Researcher: A phenylalanine lies amid the helical site on our target, NADPH-dependent 7-cyano-7-deazaguanine reductase from Pseudomonadota. The target sequence, possibly one domain, is: MTYLVRFVSPEFTSLCPVTNQPDFAHLVIDYVPGDTIVESKSLKLFLGSFRNHNGFHEDVTVGIGVRLFEEMRPQWLRIGGYWYPRGGIPIDVFWQSSAPPEGLWLPDQGVPSYRGRG

The starting design, a 71-residue minibinder, is: NEEFYNELFEILRDLLLKMAFSPPDKRKEILKQAYEIAEYILENSPEAEEEVDDYEFMLKEYEEEEEEEEQ

Backbone model:
Amino acid sequence: MTYLVRFVSPEFTSLCPVTNQPDFAHLVIDYVPGDTIVESKSLKLFLGSFRNHNGFHEDVTVGIGVRLFEEMRPQWLRIGGYWYPRGGIPIDVFWQSSAPPEGLWLPDQGVPSYRGRG
Amino acid sequence: NEEFYNELFEILRDLLLKMAFSPPDKRKEILKQAYEIAEYILENSPEAEEEVDDYEFMLKEYEEEEEEEEQ
Repeated sequence: MTYLVRFVSPEFTSLCPVTNQPDFAHLVIDYVPGDTIVESKSLKLFLGSFRNHNGFHEDVTVGIGVRLFEEMRPQWLRIGGYWYPRGGIPIDVFWQSSAPPEGLWLPDQGVPSYRGRG
Repeated sequence: NEEFYNELFEILRDLLLKMAFSPPDKRKEILKQAYEIAEYILENSPEAEEEVDDYEFMLKEYEEEEEEEEQ
């Protein structure tokens, strides 16, 4: 039976490569398990290790998704990065390893679009 | 140089990623390697001290959480 696992990093942090100021995101990682066992505290540590990493939102989000897919070897994985603007245009970044498995129920990631006034 | 220790920080991140998919005894060995790399960066690039301190703090928090679960 195919099932989905969701890992959420609501306060993901990296650095802007231009200004060196902190950027914040809500990351949602959905995957269909393969044969590997995931230790969630170590996964949290890996995500936290980006707090001093300079990277553009797209590169950071997609890079994490690709690295997770390659190391975990799940049947399927997707990542959504919902970045908080610092006075600019809010950016949402999405990547998935392939089309989702047939018959998989994919719950909404549940992150509303950023609106400057609410 | 900056290129050198940035590569070492990426090795650190790769170790942490590998740890997330490793059994407990392997995770302890990987964690030891992570500390060794952090100390090597500090010895060879003192200007990276604040960044190394951040990583070691995170590693220490991870260890404390593991010890609490074992009790």

Modeller: That is target F46, which the binder's first helix covers, while its third helix runs along target K41 to N52. All structures and binding effects here are a model's reasonable guesses, not measurements. Each design is compared with the incumbent, the best so far.

Researcher: Take I to T at position 11 and D to S at position 14, in the first helix. I11 has no steady target contact, and D14 forms a salt bridge with target R67. What happens to the interaction?

Modeller: Nothing notable; it is predicted to hold, and the starting design stays. S14 hydrogen-bonds to target R67, which may replace the charge pairing.

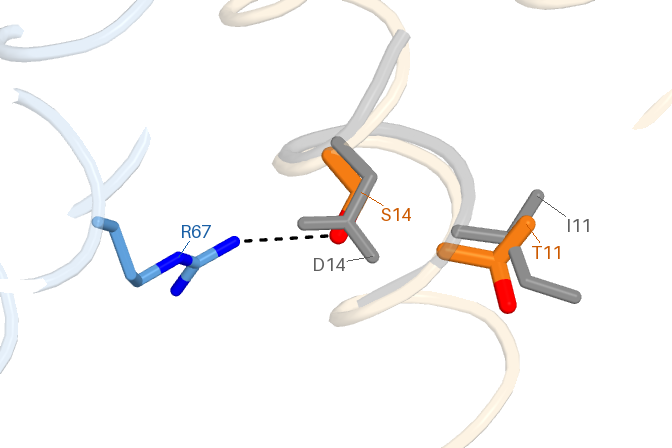
D to S at position 14 and I to T at position 11, with target R67; old side chains are gray, new ones orange and target residues blue. The close-ups each come from a single predicted structure, whose polar contacts are dashed; the text follows the consensus of the predictions, so the two can differ.

Researcher: In the third helix, take M to Q at position 58 and E to D at position 65. M58 rests on target G48, and E65 on target K41. Does this design retain less affinity?

Modeller: No, predicted affinity is about the same, and neither change is kept. Q58 lies against target R51 and D65 still reaches target K41, so both positions seem accommodating.

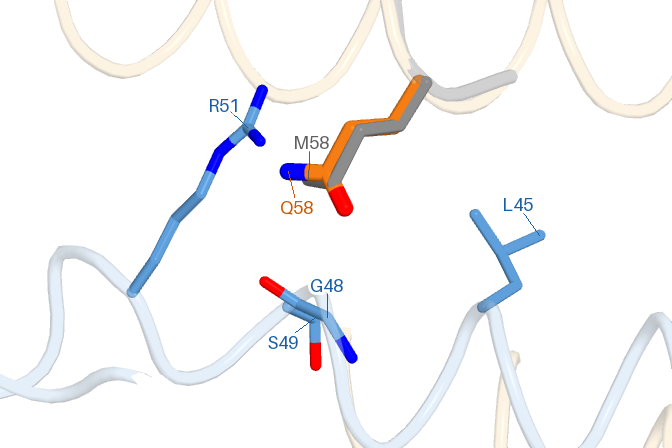
M to Q at position 58, with target L45, G48, S49 and R51.

Researcher: Consider L to M at position 16 and E to I at position 51. L16 sits against target L45 and F46, and E51, in the third helix, against target N52. Is affinity intact?

Modeller: Predicted affinity actually increases, making this the incumbent. M16 keeps both neighbours and adds target S49, while I51 still meets target N52. Flexible methionine may fit this greasy surface better, though either change could be responsible.

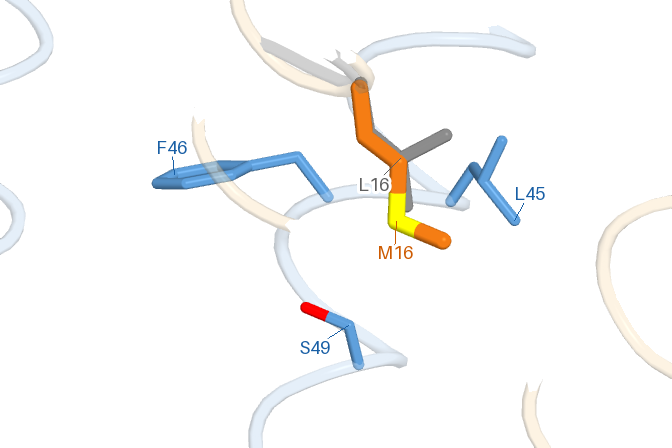
L to M at position 16, with target L45, F46 and S49.

Researcher: How does a design with F to Y at position 4 and S to A at position 22 compare? F4, in the first helix, and S22, in the following loop, have no steady target contact.

Modeller: It probably underperforms the incumbent and is dropped. Neither new residue engages the target, so the contacts don't explain the loss.

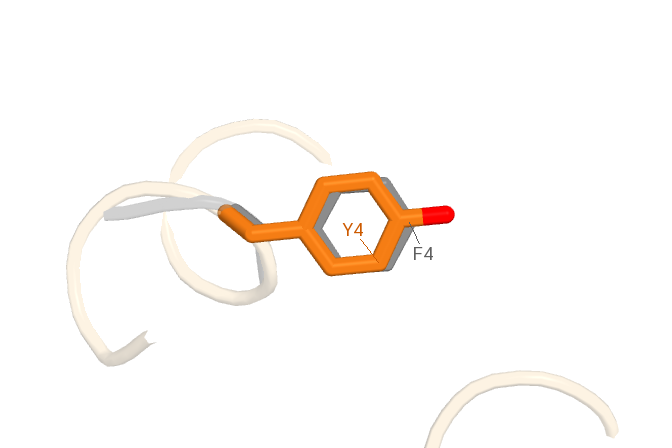
F to Y at position 4, with no target residue close enough to draw.

Researcher: Do E to N at position 7 and Y to M at position 55 hurt or help? E7 has no steady partner, and Y55, in the third helix, leans on target N52.

Modeller: They are predicted to help, and both carry forward. N7 has no partner either, but M55 settles against target S49, to which binder R13 gains another hydrogen bond. A slimmer side chain may let the helices seat better, though neither change is isolated.

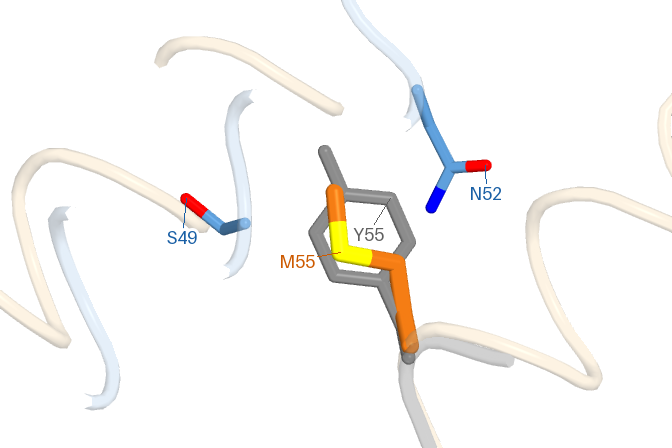
Y to M at position 55, with target S49 and N52.

Researcher: Take A to I at position 34 and E to D at position 69. A34, in the second helix, has no steady target contact, and E69 pairs with target K41. What do they do to the interaction?

Modeller: The modelled interaction holds, and the incumbent stays. D69 keeps the salt bridge, so the shorter acid apparently suffices. I34 stays off the target.

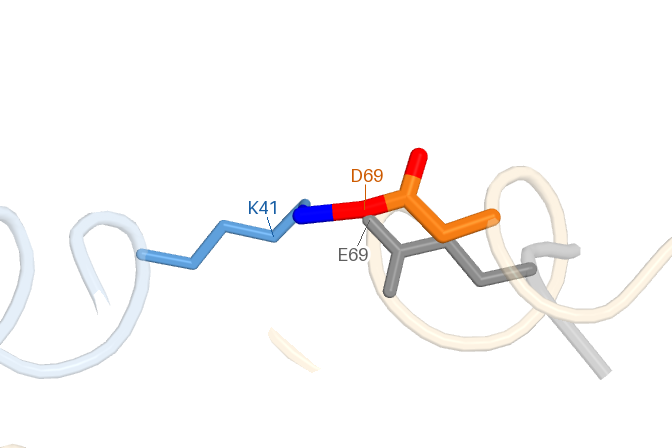
E to D at position 69, with target K41.

Researcher: Now F to Y at position 4 comes with E to A at position 67, in the third helix. Neither original residue steadily touches the target. Is less affinity retained?

Modeller: Yes, far less is predicted. The replacements make no steady contact, but binder I51 and D54 lose target N52. Both designs with Y4 fall behind, perhaps through an indirect effect on the binder's fold.

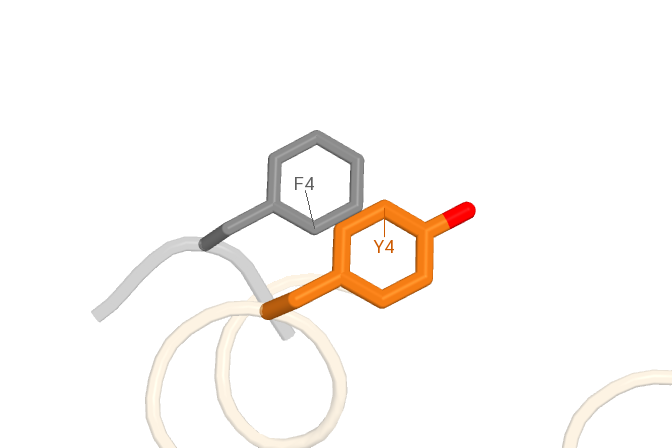
F to Y at position 4, with no target residue near enough to show.

Researcher: Consider E to V at position 10 and R to E at position 27. E10 hydrogen-bonds to target H53 and pairs with target R67; R27, in the second helix, lies against target E39. Does affinity survive intact?

Modeller: No, predicted affinity drops sharply, and the model cannot place the binder confidently. Valine cannot make those polar bonds, and E27 would bring an acid near target E39. Either could contribute.

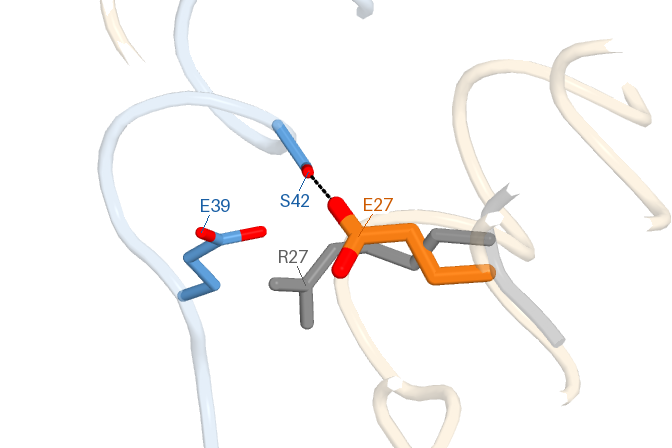
R to E at position 27, with target E39 and S42.

Researcher: Evaluate D to S at position 14 with D to Q at position 25. D14 pairs with target R67, while D25, in the second helix, has no steady partner.

Modeller: This probably matches the incumbent, which stays. S14 again hydrogen-bonds to target R67, and Q25 remains unengaged. The charge at 14 looks dispensable.

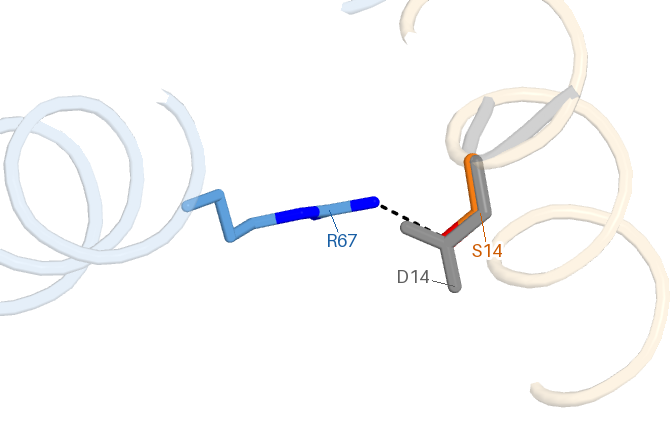
D to S at position 14, with target R67.

Researcher: Do M to L at position 16 and R to K at position 27 hurt or help? M16 covers target L45, F46 and S49, and R27 meets target E39.

Modeller: They hurt predicted binding badly. L16 no longer reaches target S49, and although K27 forms a salt bridge with target E39, the design still loses. That fits a preference for methionine at 16, but losing arginine may matter too.

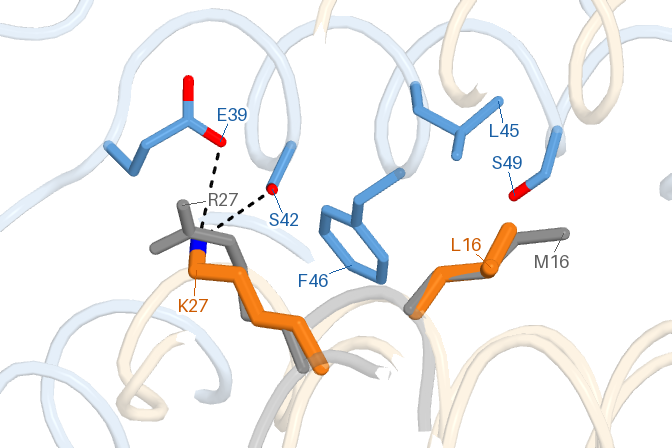
M to L at position 16 and R to K at position 27, with target E39, L45, F46 and S49.

Researcher: Take R to L at position 13 and Y to N at position 62. R13 spans target F46, S49, F50 and H53, hydrogen-bonding to S49. Y62 covers target K41, S42 and L45, hydrogen-bonding to S42. How does the interaction respond?

Modeller: It is predicted to loosen greatly, with no reliable bound arrangement. Both originals combine broad packing with hydrogen bonding, which the shorter replacements probably cannot reproduce.

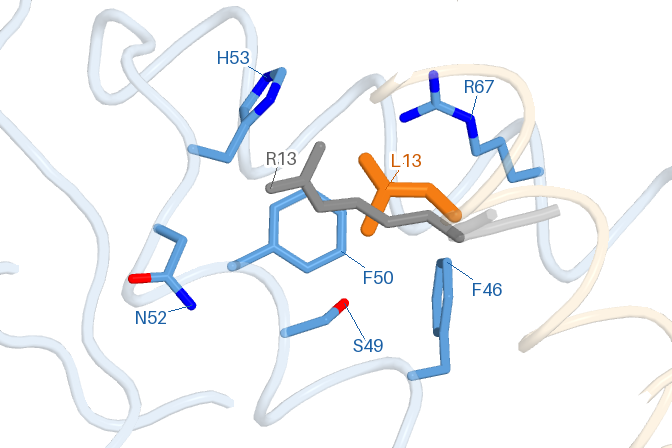
R to L at position 13, with target F46, S49, F50 and H53.

Researcher: What about R to I at position 27 with Y to F at position 62? R27 touches target E39, and Y62 lies across target K41, S42 and L45. Does this retain less affinity?

Modeller: Yes, much less in the prediction. F62 keeps the packing but lacks the hydroxyl that bonds to target S42, and I27 loses target E39. Either loss could explain it.

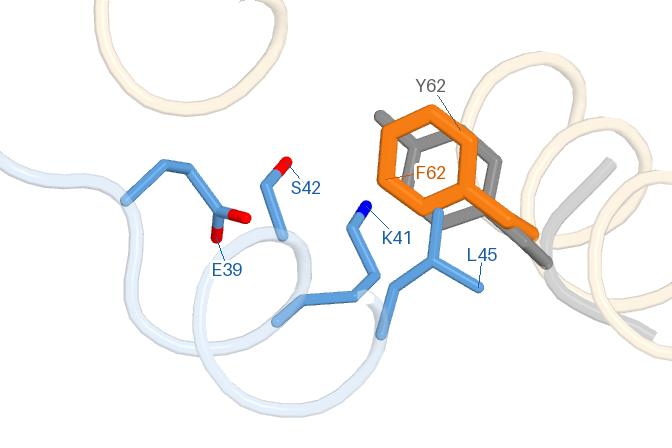
Y to F at position 62, with target E39, K41, S42 and L45.

Researcher: In the third helix, take L to F at position 59 and E to M at position 66. L59 only grazes target L45; E66 pairs with target K41 but sits near target E39. Is affinity left intact?

Modeller: Yes, predicted affinity is intact, and the incumbent remains. F59 rests on target L45, while M66 leaves the interface. Added packing and relief from like-charge repulsion may offset the lost salt bridge.

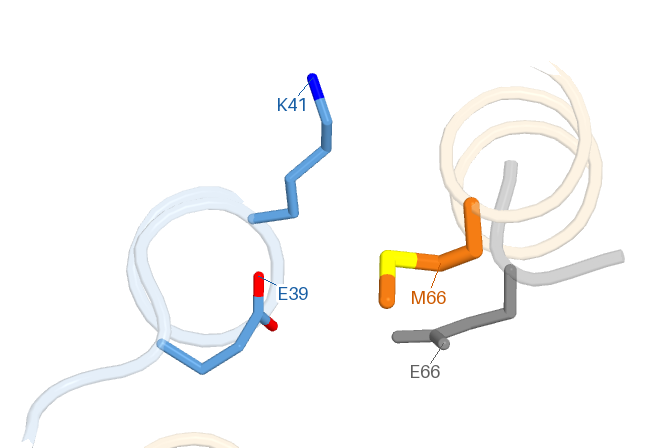
E to M at position 66, with target E39 and K41.

Researcher: Evaluate A to V at position 20 with Y to R at position 35. A20 nestles against target S42 and L43, its backbone hydrogen-bonded to that of target E39. Y35, in the second helix, has no steady partner.

Modeller: It probably falls far short of the incumbent. V20 keeps those contacts and adds target V38, while R35 stays unengaged. Branched valine may crowd a spot suited to alanine.

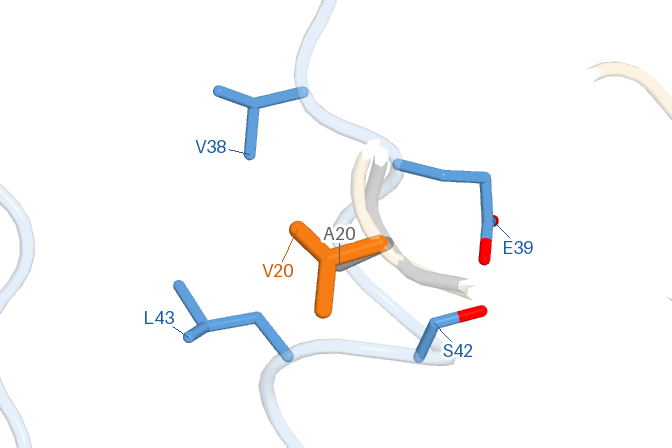
A to V at position 20, with target V38, E39, S42 and L43.

Researcher: Do D to N at position 14 and P to S at position 23 hurt or help? D14 bridges to target R67, and P23, in the loop, has no steady target contact.

Modeller: Neither, by prediction, so they are not kept. N14 only brushes target R67 and S23 stays clear, suggesting that even a hydrogen bond from 14 is optional.

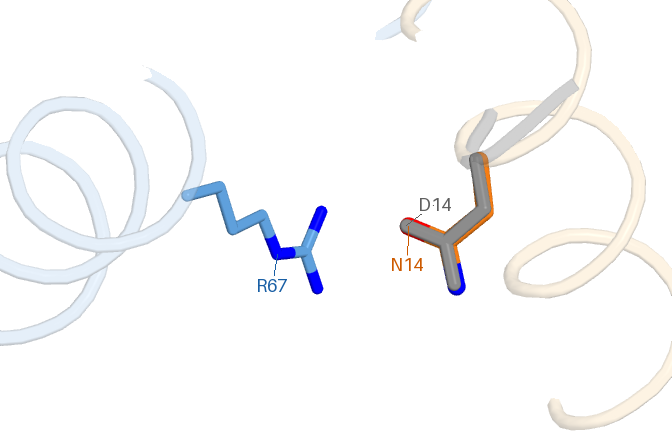
D to N at position 14, with target R67.

Researcher: Take E to V at position 10 with D to S at position 54. E10 bonds to target H53 and R67; D54, in the third helix, pairs with target R51 and hydrogen-bonds to target N52. What becomes of the interaction?

Modeller: The modelled interaction loosens considerably. V10 loses its partners, S54 scarcely reaches target N52, and binder R13 loses its hydrogen bonds to target S49. The two acids may together hold this end of the interface in place.

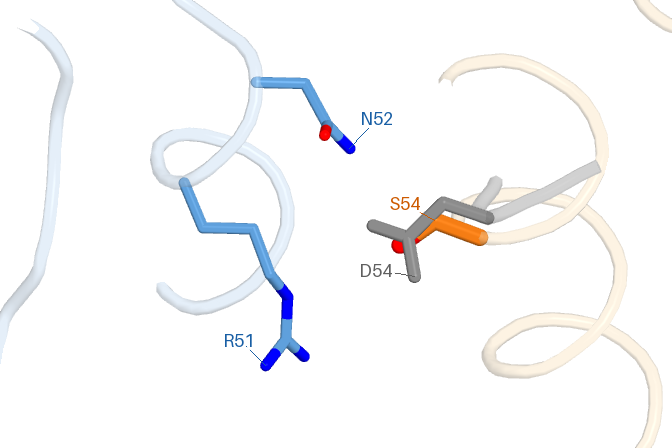
D to S at position 54, with target R51 and N52.

Researcher: Now A to V at position 20 joins M to L at position 55. A20 sits by target E39, S42 and L43, and M55 on target S49. Is less affinity retained?

Modeller: Yes, far less is expected. V20 additionally meets target V38 and M72, binder F21 loses target V38, and L55 shifts to target L45. Crowding is again plausible, though valine never appears alone.

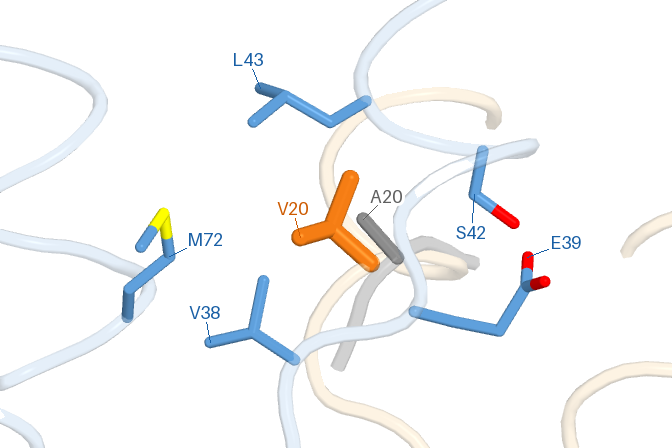
A to V at position 20, with target V38, E39, S42, L43 and M72.

Researcher: Consider L to P at position 17 and L to N at position 59. L17 lies against target F46, R67 and E71, and L59 skims target L45. Does affinity stay intact?

Modeller: No, predicted affinity falls steeply, and the binder's placement becomes uncertain. Proline probably disrupts the first helix and removes central packing; polar N59 may add to the loss.

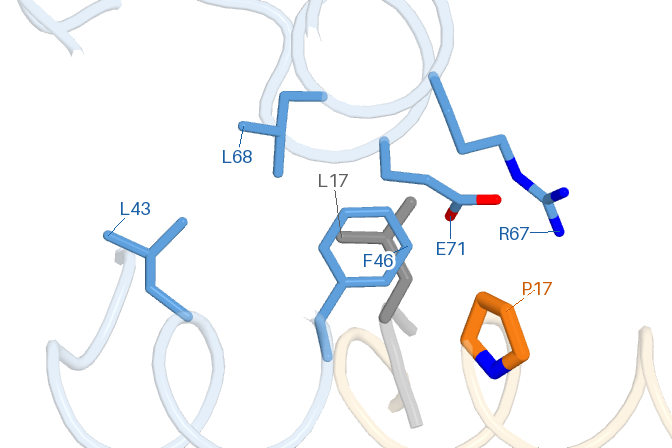
L to P at position 17, with target F46, R67 and E71.

Researcher: Evaluate S to A at position 22 with E to V at position 63, in the third helix. Neither original has a steady target contact.

Modeller: It probably underperforms the incumbent by a wide margin. Neither replacement engages the target, and the contacts offer little explanation. Both designs with A22 lose ground, so serine may support the loop.

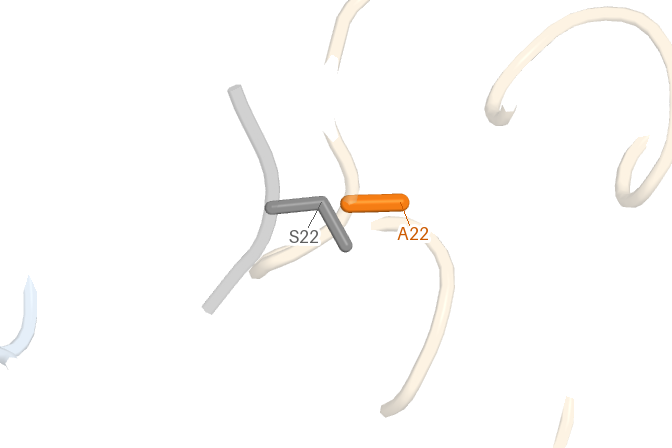
S to A at position 22, with no target residue close enough to draw.

Researcher: Which design is best overall?

Modeller: The one carrying E to N at position 7, L to M at position 16, E to I at position 51 and Y to M at position 55. It is predicted to bind far better than the start, with a confidently modelled interface: NEEFYNNLFEILRDLMLKMAFSPPDKRKEILKQAYEIAEYILENSPEAEEIVDDMEFMLKEYEEEEEEEEQ

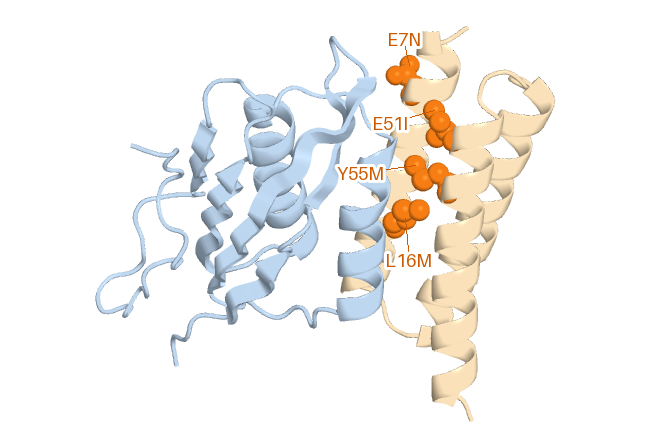
The final complex, with the target pale blue, the binder pale orange and side chains differing from the start as orange spheres.

Researcher: What does this target want from a binder?

Modeller: The predictions favor hydrophobic cover from binder M16 and L17 around target F46, with F21 against target V38 and M72, a small alanine at 20 and flexible methionine at 55 beside target S49. Around that, they favor side chains that both pack and hydrogen-bond: binder R13 at target S49 and Y62 at target S42. They also favor arginine at 27 beside target E39, and acids at 10 and 54 facing target R67 and R51. Binder positions 14, 58, 65, 66 and 69 look more forgiving.

The predictions argue against extra bulk at 20, proline in the first helix, stripping those polar anchors, and assuming that residues off the interface, such as binder F4 and S22, are free to change. Because changes come in pairs, each single-position preference remains an inference.